# An antibody Fv at the serine face of a carrier domain

A serine at the start of a short helix marks this site, with leucines and a valine just beyond it and glutamates farther along. It belongs to the target, a carrier domain-containing protein from Actinomycetes.

Target sequence: MPDTTDTRAAIEAAARDQLSLVLVPEVEPEAIDPGADMVAAYGLTSLNKVLFLTEVCEETGVDLAHFTEHDLADMKTLGDVTEALARHHHATTGA

Starting Fv: VH: QVQLKQSGPGLVAPSQSLSITCTVSGFSSSRYVVSWVRQPPGKGLEWLGVIVAPDMGLYNSALKSRLTISKDNSKSQVFLKMNSLQSEDTARYYCASLVNIYQYTFYWGQGTSVTVSA VL: DVLMTQSPLSLPVSLGDQASISCRSSQSLLNSRGPNYIEWYLQKPGQSPKLLIYKLSKRASGVPNRFSGSGSGTDFTLKISRVEAEDLGVYYCFQQAQDPMTFGGGTKLEIK

Computed backbone of the complex, before any changes:
């Protein structure tokens, strides 16, 4: 099994980069508080959340289709995103 | 380059359903994000929804009960379905895809003119 | 829903004129970081809409620098410093700050 700590760190780095890019004004990736509510602290809109998660999933190899609308609503912080994606990083599809 | 081509019926009877297909070409991946917008004759634009992954999207809440947007990655197609059509649903329906988050570049379909008449 | 009200509804100009199009929201679109989720589109006759401005003031790829966007809270403006024939059509503002996302009613830019 790959080291899940390295996988989680890679996912967090991708999430920080992509969240930074959709925020207006931009927030430096390293300045993002992983415990802060992304809507309340950073003004993340519903569209930008979907765009951000799509890019993180593409970069990290996580299939966004694994997540329900309820799962997405529960991802309130960058930490939530990192944990949820890390959980499914090696998920196999019913191919 | 990137193209979005739409197909679907032009005339629909009241209370029936609409189905429009948006075919995406010129992409090398399945991660395109497609929005739907409609425009009644002589009127402005109305956002309908967006699809991200098969069965995963955001919808205009006023239309959510009768609107479904779905995505078939194997065919590079996105579908708009709307039930219980009425005369106020007469409009030109557009699909548009965001392909570059840095530039916010949208590629637009040509539009599908839909008339709801008895 | 956020109502986006554009003015004027029709703006007749001569080529080379400066043009200014207003868009007002029915409620503040400020978030914790400012009023930044405004876009402007141009729809030429018989064509699909085309993005001009996003994130309030950023020009989309290929859009000339004669286009500029600005705004604050509830008041947003698109300016065209010198109108060219290719600029004619209907301009729409769009907000993605609050669900449902909404367009303005349009402003037709046309020759006198």
């Amino acid at each position: 099994m790959p080291d899940t700590t390295d996988t989680r760190a890679a996912i967090e780095a991708a999430a920080r980069d992509q969240l930074s890019l959709v925020l207006v004004p931009e927030v430096e990736p390293e300045a993002i508080d992983p415990g802060a509510d992304m809507v309340a602290a950073y003004g993340l809109t519903s569209l930008n959340k979907v765009l951000f998660l799509t890019e993180v999933c593409e970069e990290t190899g996580v299939d966004l289709a694994h997540f329900t609308e309820h799962d997405l609503a529960d991802m309130k912080t960058l930490g939530d995103v990192t944990e949820a994606l890390a959980r499914h990083h090696h998920a196999t599809t019913g191919a | 380059q990137v193209q979005l081509k739409q197909s679907g019926p032009g005339l629909v009877a009241p209370s029936q359903s609409l189905s429009i297909t948006c075919t995406v070409s010129g992409f090398s991946s399945s991660r395109y994000v497609v929005s739907w917008v409609r425009q009644p004759p002589g009127k402005g634009l109305e956002w309908l929804g967006v699809i991200v992954a098969p069965d995963m999207g955001l919808y205009n809440s006023a239309l959510k009960s009768r609107l479904t947007i779905s995505k078939d990655n194997s065919k590079s197609q996105v579908f708009l379905k709307m039930n219980s059509l009425q005369s106020e649903d007469t409009a030109r329906y557009y699909c548009a895809s965001l392909v570059n988050i840095y530039q916010y570049t949208f590629y637009w379909g040509q539009g599908t003119s839909v008339t709801v008449s008895a | 829903d956020v109502l986006m009200t554009q003015s004027p509804l029709s703006l007749p100009v001569s080529l080379g004129d400066q043009a200014s199009i207003s868009c007002r929201s029915s409620q503040s679109l400020l978030n914790s970081r400012g009023p930044n989720y405004i876009e402007w589109y141009l729809q030429k006759p018989g064509q699909s809409p085309k993005l001009l401005i996003y994130k309030l003031s950023k020009r989309a790829s290929g859009v000339p620098n004669r286009f500029s966007g600005s705004g604050s809270g509830t008041d947003f403006t698109l300016k065209i410093s010198r109108v060219e024939a290719e600029d004619l059509g209907v301009y729409y503002c769009f907000q993605q700050a609050q669900d449902p996302m909404t367009f303005g009613g349009g402003t037709k830019l046309e020759i006198k």

All structures and outcomes here are computed, and no effect has been measured in a laboratory. Antibody residues carry HC or LC for heavy or light chain and are numbered sequentially along each chain; residues without a prefix, such as that serine, S46, are the target's. Each round mutates the reference, the best design so far.

## The target's loops and helical faces

Round 1 makes LC Y37F in CDR-L1, and predicted affinity is essentially unchanged. The tyrosine packs against V24 and T45 and hydrogen bonds to the G43 backbone. Phenylalanine, lacking the hydroxyl, only rests on G43 and T45. LC N31 takes up a bond to the G43 backbone, which may compensate. The starting design remains the reference.

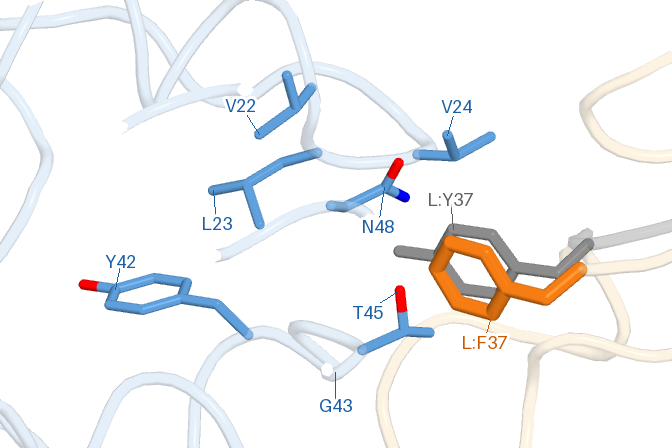
LC Y37F near V24, G43 and T45, with the old side chain gray, the new one orange and target residues blue. Throughout, dashed lines are the polar contacts of just the one model drawn; only those that persist from model to model count as bonds in the text.

Round 2, HC V52A in CDR-H2, is predicted to stabilize the complex greatly. Valine presses on V50 and T54, whereas alanine only grazes them and L64. New contacts appear around it: HC V33 with T54, HC P54 with A65 and HC D55 with T68. The smaller side chain probably lets the surrounding loops settle closer. This design becomes the reference.

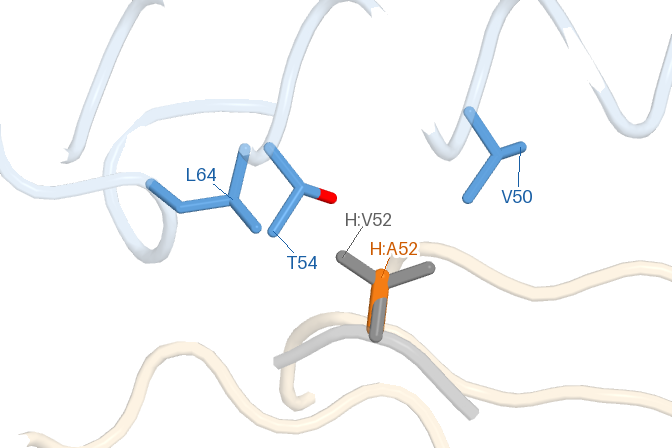
HC V52A beside V50, T54 and L64.

In round 3, HC Y102R in CDR-H3 leaves predicted affinity about level. Tyrosine hydrogen bonds to Q18 and lies against L21; arginine keeps only the L21 contact, presumably through its aliphatic stem. The Q18 bond appears dispensable, and the reference stands.

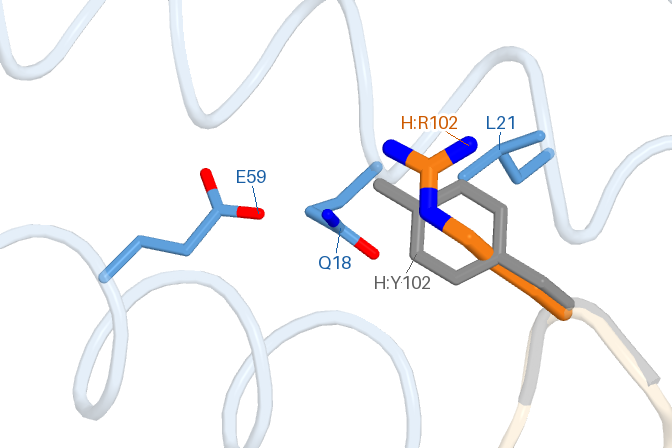
HC Y102R near Q18, L21 and E59.

HC M56I, in round 4, neither stabilizes nor destabilizes the modelled complex appreciably. This CDR-H2 methionine lies among L53, L64, F67 and L72. Isoleucine gives up L53 and adds V50 and T68, while HC L58 loses V50. The greasy patch seems to accept either hydrophobic shape, and methionine stays.

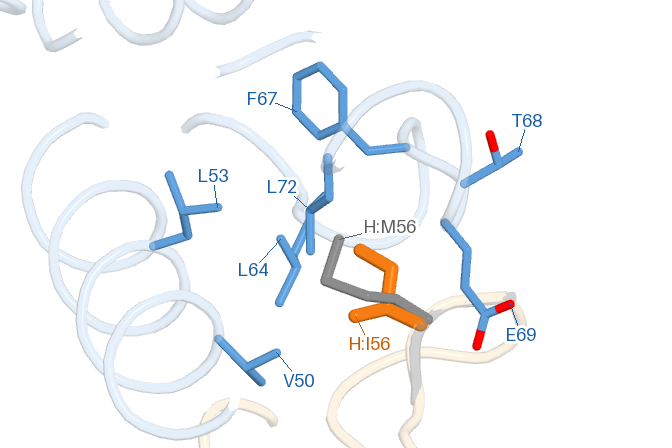
HC M56I among V50, L53, L64, F67, T68 and L72.

## From A40 to the serine helix

Round 5 introduces LC S32Y in CDR-L1, with no clear shift in predicted affinity. Serine hydrogen bonds to the A40 backbone, while tyrosine merely brushes A40 and A41. LC N31 and LC R33 lose backbone bonds to G43 and P25, and LC Y37 gains one to V24. The ring finds no pocket and is not kept.

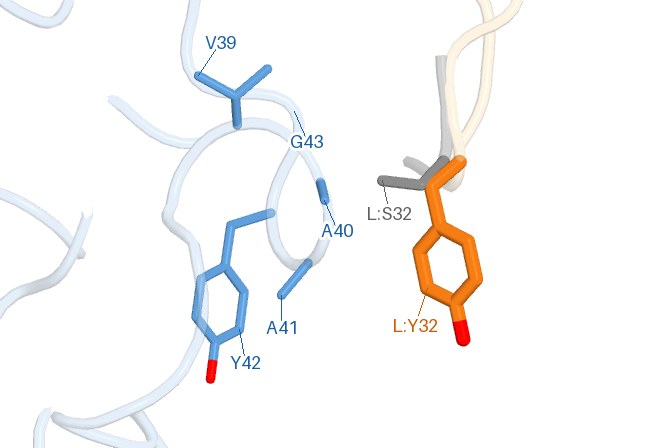
LC S32Y beside A40 and A41.

With LC Q96R in CDR-L3, round 6, predicted affinity is lower. Glutamine hydrogen bonds to T45 and packs on L47. Arginine retains L47, bonds to N48 and makes backbone hydrogen bonds with T45 and N48. Other contacts form too, but LC Y37 leaves T45 and LC N31 loses its G43 bond. The contacts alone do not explain the decline; a long, charged side chain may simply fit poorly here. Glutamine stays.

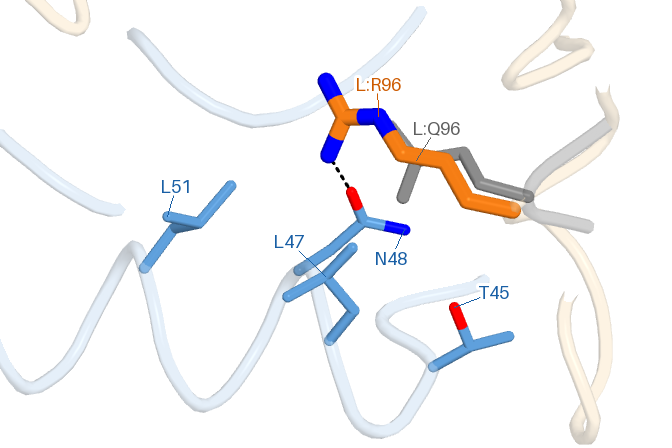
LC Q96R near T45, L47 and N48.

Round 7 tries LC S32A, and the predicted stability of the complex holds steady. Alanine cannot make the serine's bond to the A40 backbone and only skims A40, A41 and G43. That bond seems worth little, perhaps because water can replace it. The reference is unchanged.

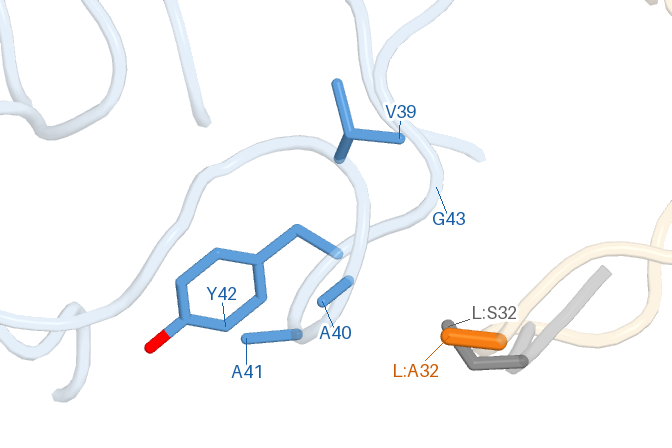
LC S32A near A40, A41 and G43.

Round 8 combines HC S29L/LC D99A, a pair predicted to destabilize the complex severely. In CDR-H1, serine hydrogen bonds to E58, but leucine finds no lasting partner. In CDR-L3, aspartate hydrogen bonds to S46, which alanine hardly reaches. Contacts of HC V33 with T54, HC I101 with E55 and LC K55 with the L21 backbone also disappear. Losing polar anchors at opposite ends of the site may loosen the whole fit, although neither mutation can be blamed individually. Both are dropped.

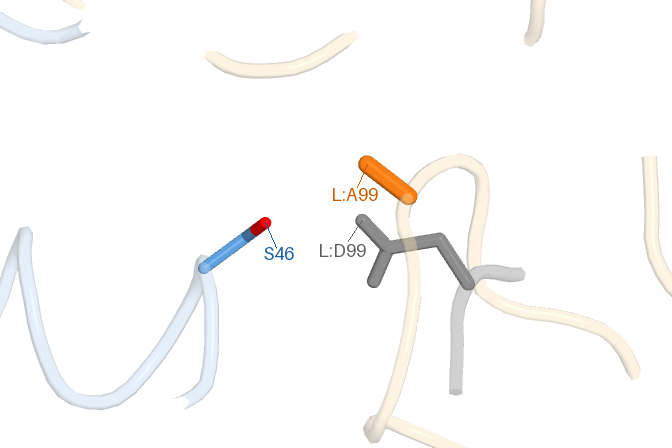
LC D99A, one of the round's two mutations, beside S46.

For LC S32R in round 9, predicted affinity matches that of the reference. Arginine gives up the A40 backbone bond for a glancing approach to A40 and A41, and LC N31 loses its G43 bond. With small, aromatic and charged replacements all tolerated, this position probably faces largely into solvent. Serine remains.

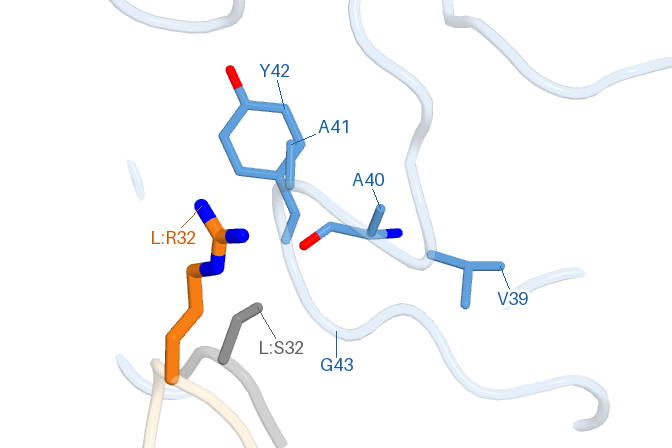
LC S32R alongside A40 and A41.

## The helical surface from L21 to E58

Round 10, HC Y102Q, has no evident effect on predicted affinity. Like arginine, glutamine keeps the tyrosine's contact with L21 and loses its bond to Q18. An aromatic ring seems unnecessary here, but nothing is gained, so tyrosine stays.

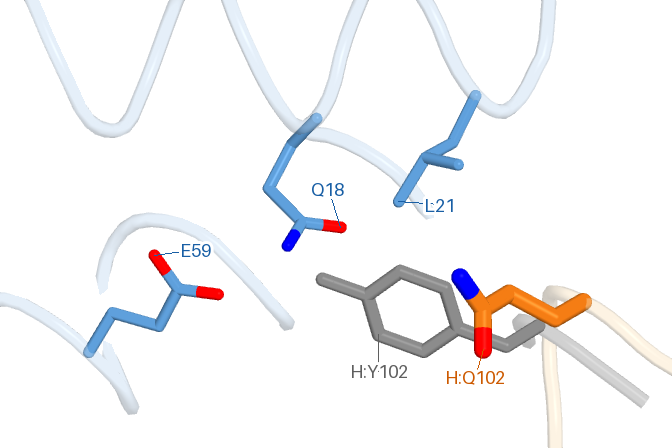
HC Y102Q near Q18 and L21.

Shortening the neighbouring CDR-H3 residue with HC I101V in round 11 is predicted to be neutral. Isoleucine packs against V22, L51 and E55, while valine makes only faint contact with V22 and L51. This packing apparently contributes little, and the reference carries on.

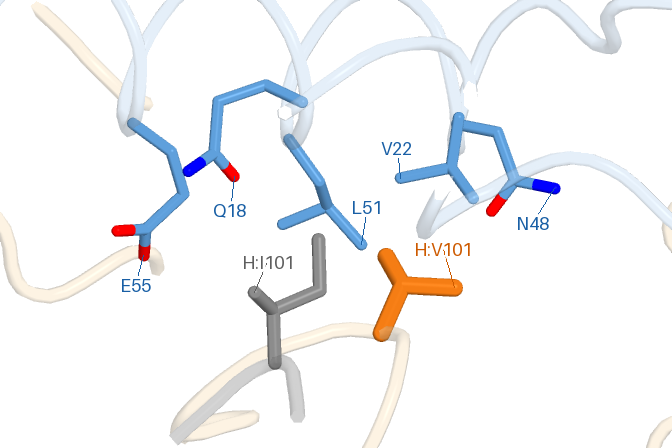
HC I101V near V22, L51 and E55.

In round 12, HC L58Q in CDR-H2 makes predicted affinity much lower. Leucine covers S46 and V50, whereas glutamine scarcely meets S46 and E69. HC V50 also loses its contact with the target's L47. A polar amide is probably a poor cover for this largely nonpolar turn of helix. Leucine is retained.

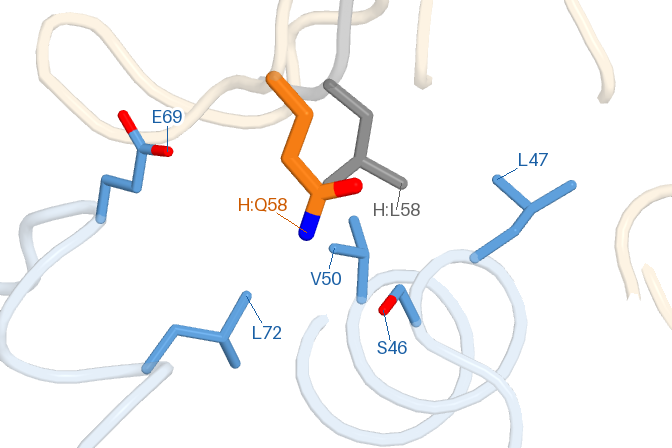
HC L58Q near S46, L47, V50 and E69.

Round 13 makes HC R31N in CDR-H1, and predicted affinity is higher. Arginine forms a salt bridge with E55 and leans on E58. Asparagine gives up the bridge but hydrogen bonds to E58 and to the backbone of V62 and L64, and packs on E58 and L64. HC S28 gains a bond to E58, and LC Q96 one to N48. The short amide seems well matched to the exposed backbone where the helix ends. This is the new reference.

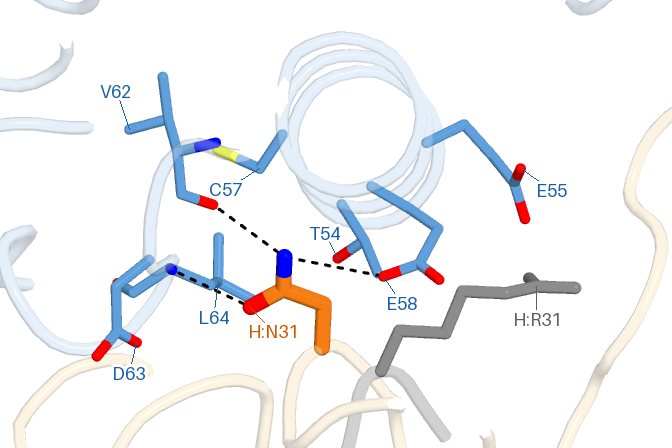
HC R31N near E55, E58, V62 and L64.

HC V99R/N100T, in round 14, is predicted to stabilize the complex. In CDR-H3, valine only just reaches E55, while arginine lies along it and forms a salt bridge. Asparagine has no stable contact, while threonine packs on V22 and L51 and makes a backbone hydrogen bond with E55. LC Y37 gains packing and a backbone bond at V24. Against this, HC I101 leaves L51, HC Y102 leaves L21 and HC N31 loses its E58 bond. Charge pairing and nonpolar packing may both help, but their shares cannot be separated. Both mutations enter the reference.

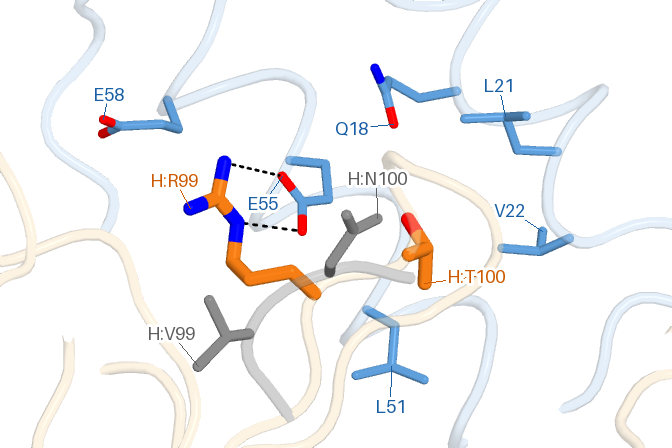
HC V99R/N100T near V22, L51 and E55.

## CDR-H2 between V50 and T68

Round 15 brings HC A52P, which is predicted to destabilize the complex sharply. Alanine sits lightly by V50, T54 and L64. Proline packs on V50, and HC M56 loses L53 and L64. As with valine, firmer contact here accompanies a poorer outcome, suggesting that extra bulk holds the loop away; proline may also distort its backbone. Alanine stays.

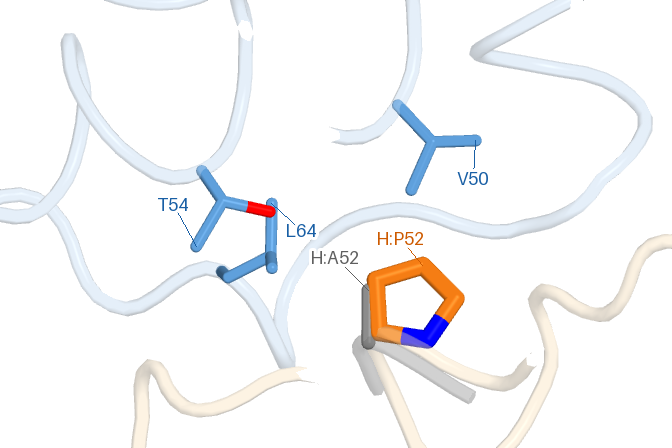
HC A52P beside V50, T54 and L64.

After HC D55E in round 16, predicted affinity stays about where it was. Both acids pack on T68 and make a backbone-to-backbone hydrogen bond with E69, an interaction that need not depend on side-chain length. LC S32 loses its A40 bond without apparent cost. Aspartate is kept.

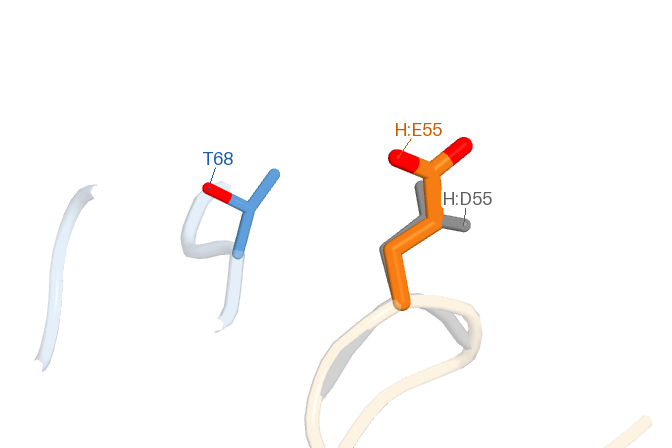
HC D55E next to T68.

## What the target wants

The best design is the reference from round 14, carrying HC R31N/V52A/V99R/N100T. Its modelled interface is confident, and its predicted affinity is far higher than that of the starting Fv.

Final Fv: VH: QVQLKQSGPGLVAPSQSLSITCTVSGFSSSNYVVSWVRQPPGKGLEWLGVIAAPDMGLYNSALKSRLTISKDNSKSQVFLKMNSLQSEDTARYYCASLRTIYQYTFYWGQGTSVTVSA VL: DVLMTQSPLSLPVSLGDQASISCRSSQSLLNSRGPNYIEWYLQKPGQSPKLLIYKLSKRASGVPNRFSGSGSGTDFTLKISRVEAEDLGVYYCFQQAQDPMTFGGGTKLEIK

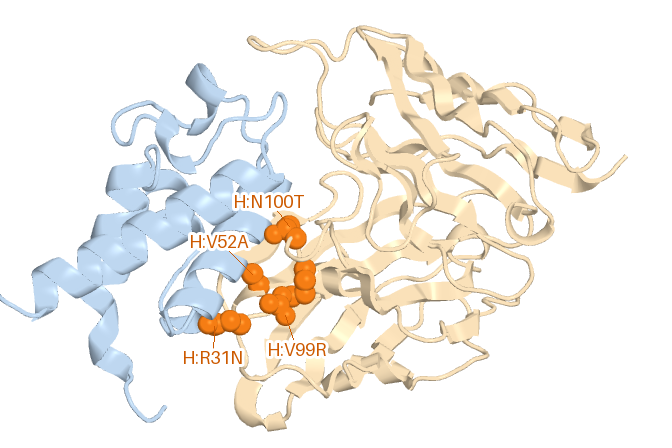
The final complex, with the target pale blue, the binder pale orange and side chains that differ from the start as orange spheres.

The predictions favor nonpolar cover over the centre of the site: leucine at HC 58 against S46, L47 and V50, and methionine or isoleucine at HC 56 against L64, F67 and L72. Nearby, HC 52 does best as alanine, leaving its neighbours room to pack.

Around that centre they favor well-placed polar groups. These are asparagine at HC 31 for the backbone near V62 and L64, glutamine at LC 96 for T45, and the pair HC R99/T100 for E55, V22 and L51. LC 32 and HC 102 accept varied side chains, and LC 37, HC 55 and HC 101 tolerate the conservative changes tried.

The predictions argue against valine or proline at HC 52, glutamine at HC 58, arginine at LC 96, and removing the polar side chains of HC S29 and LC D99 together.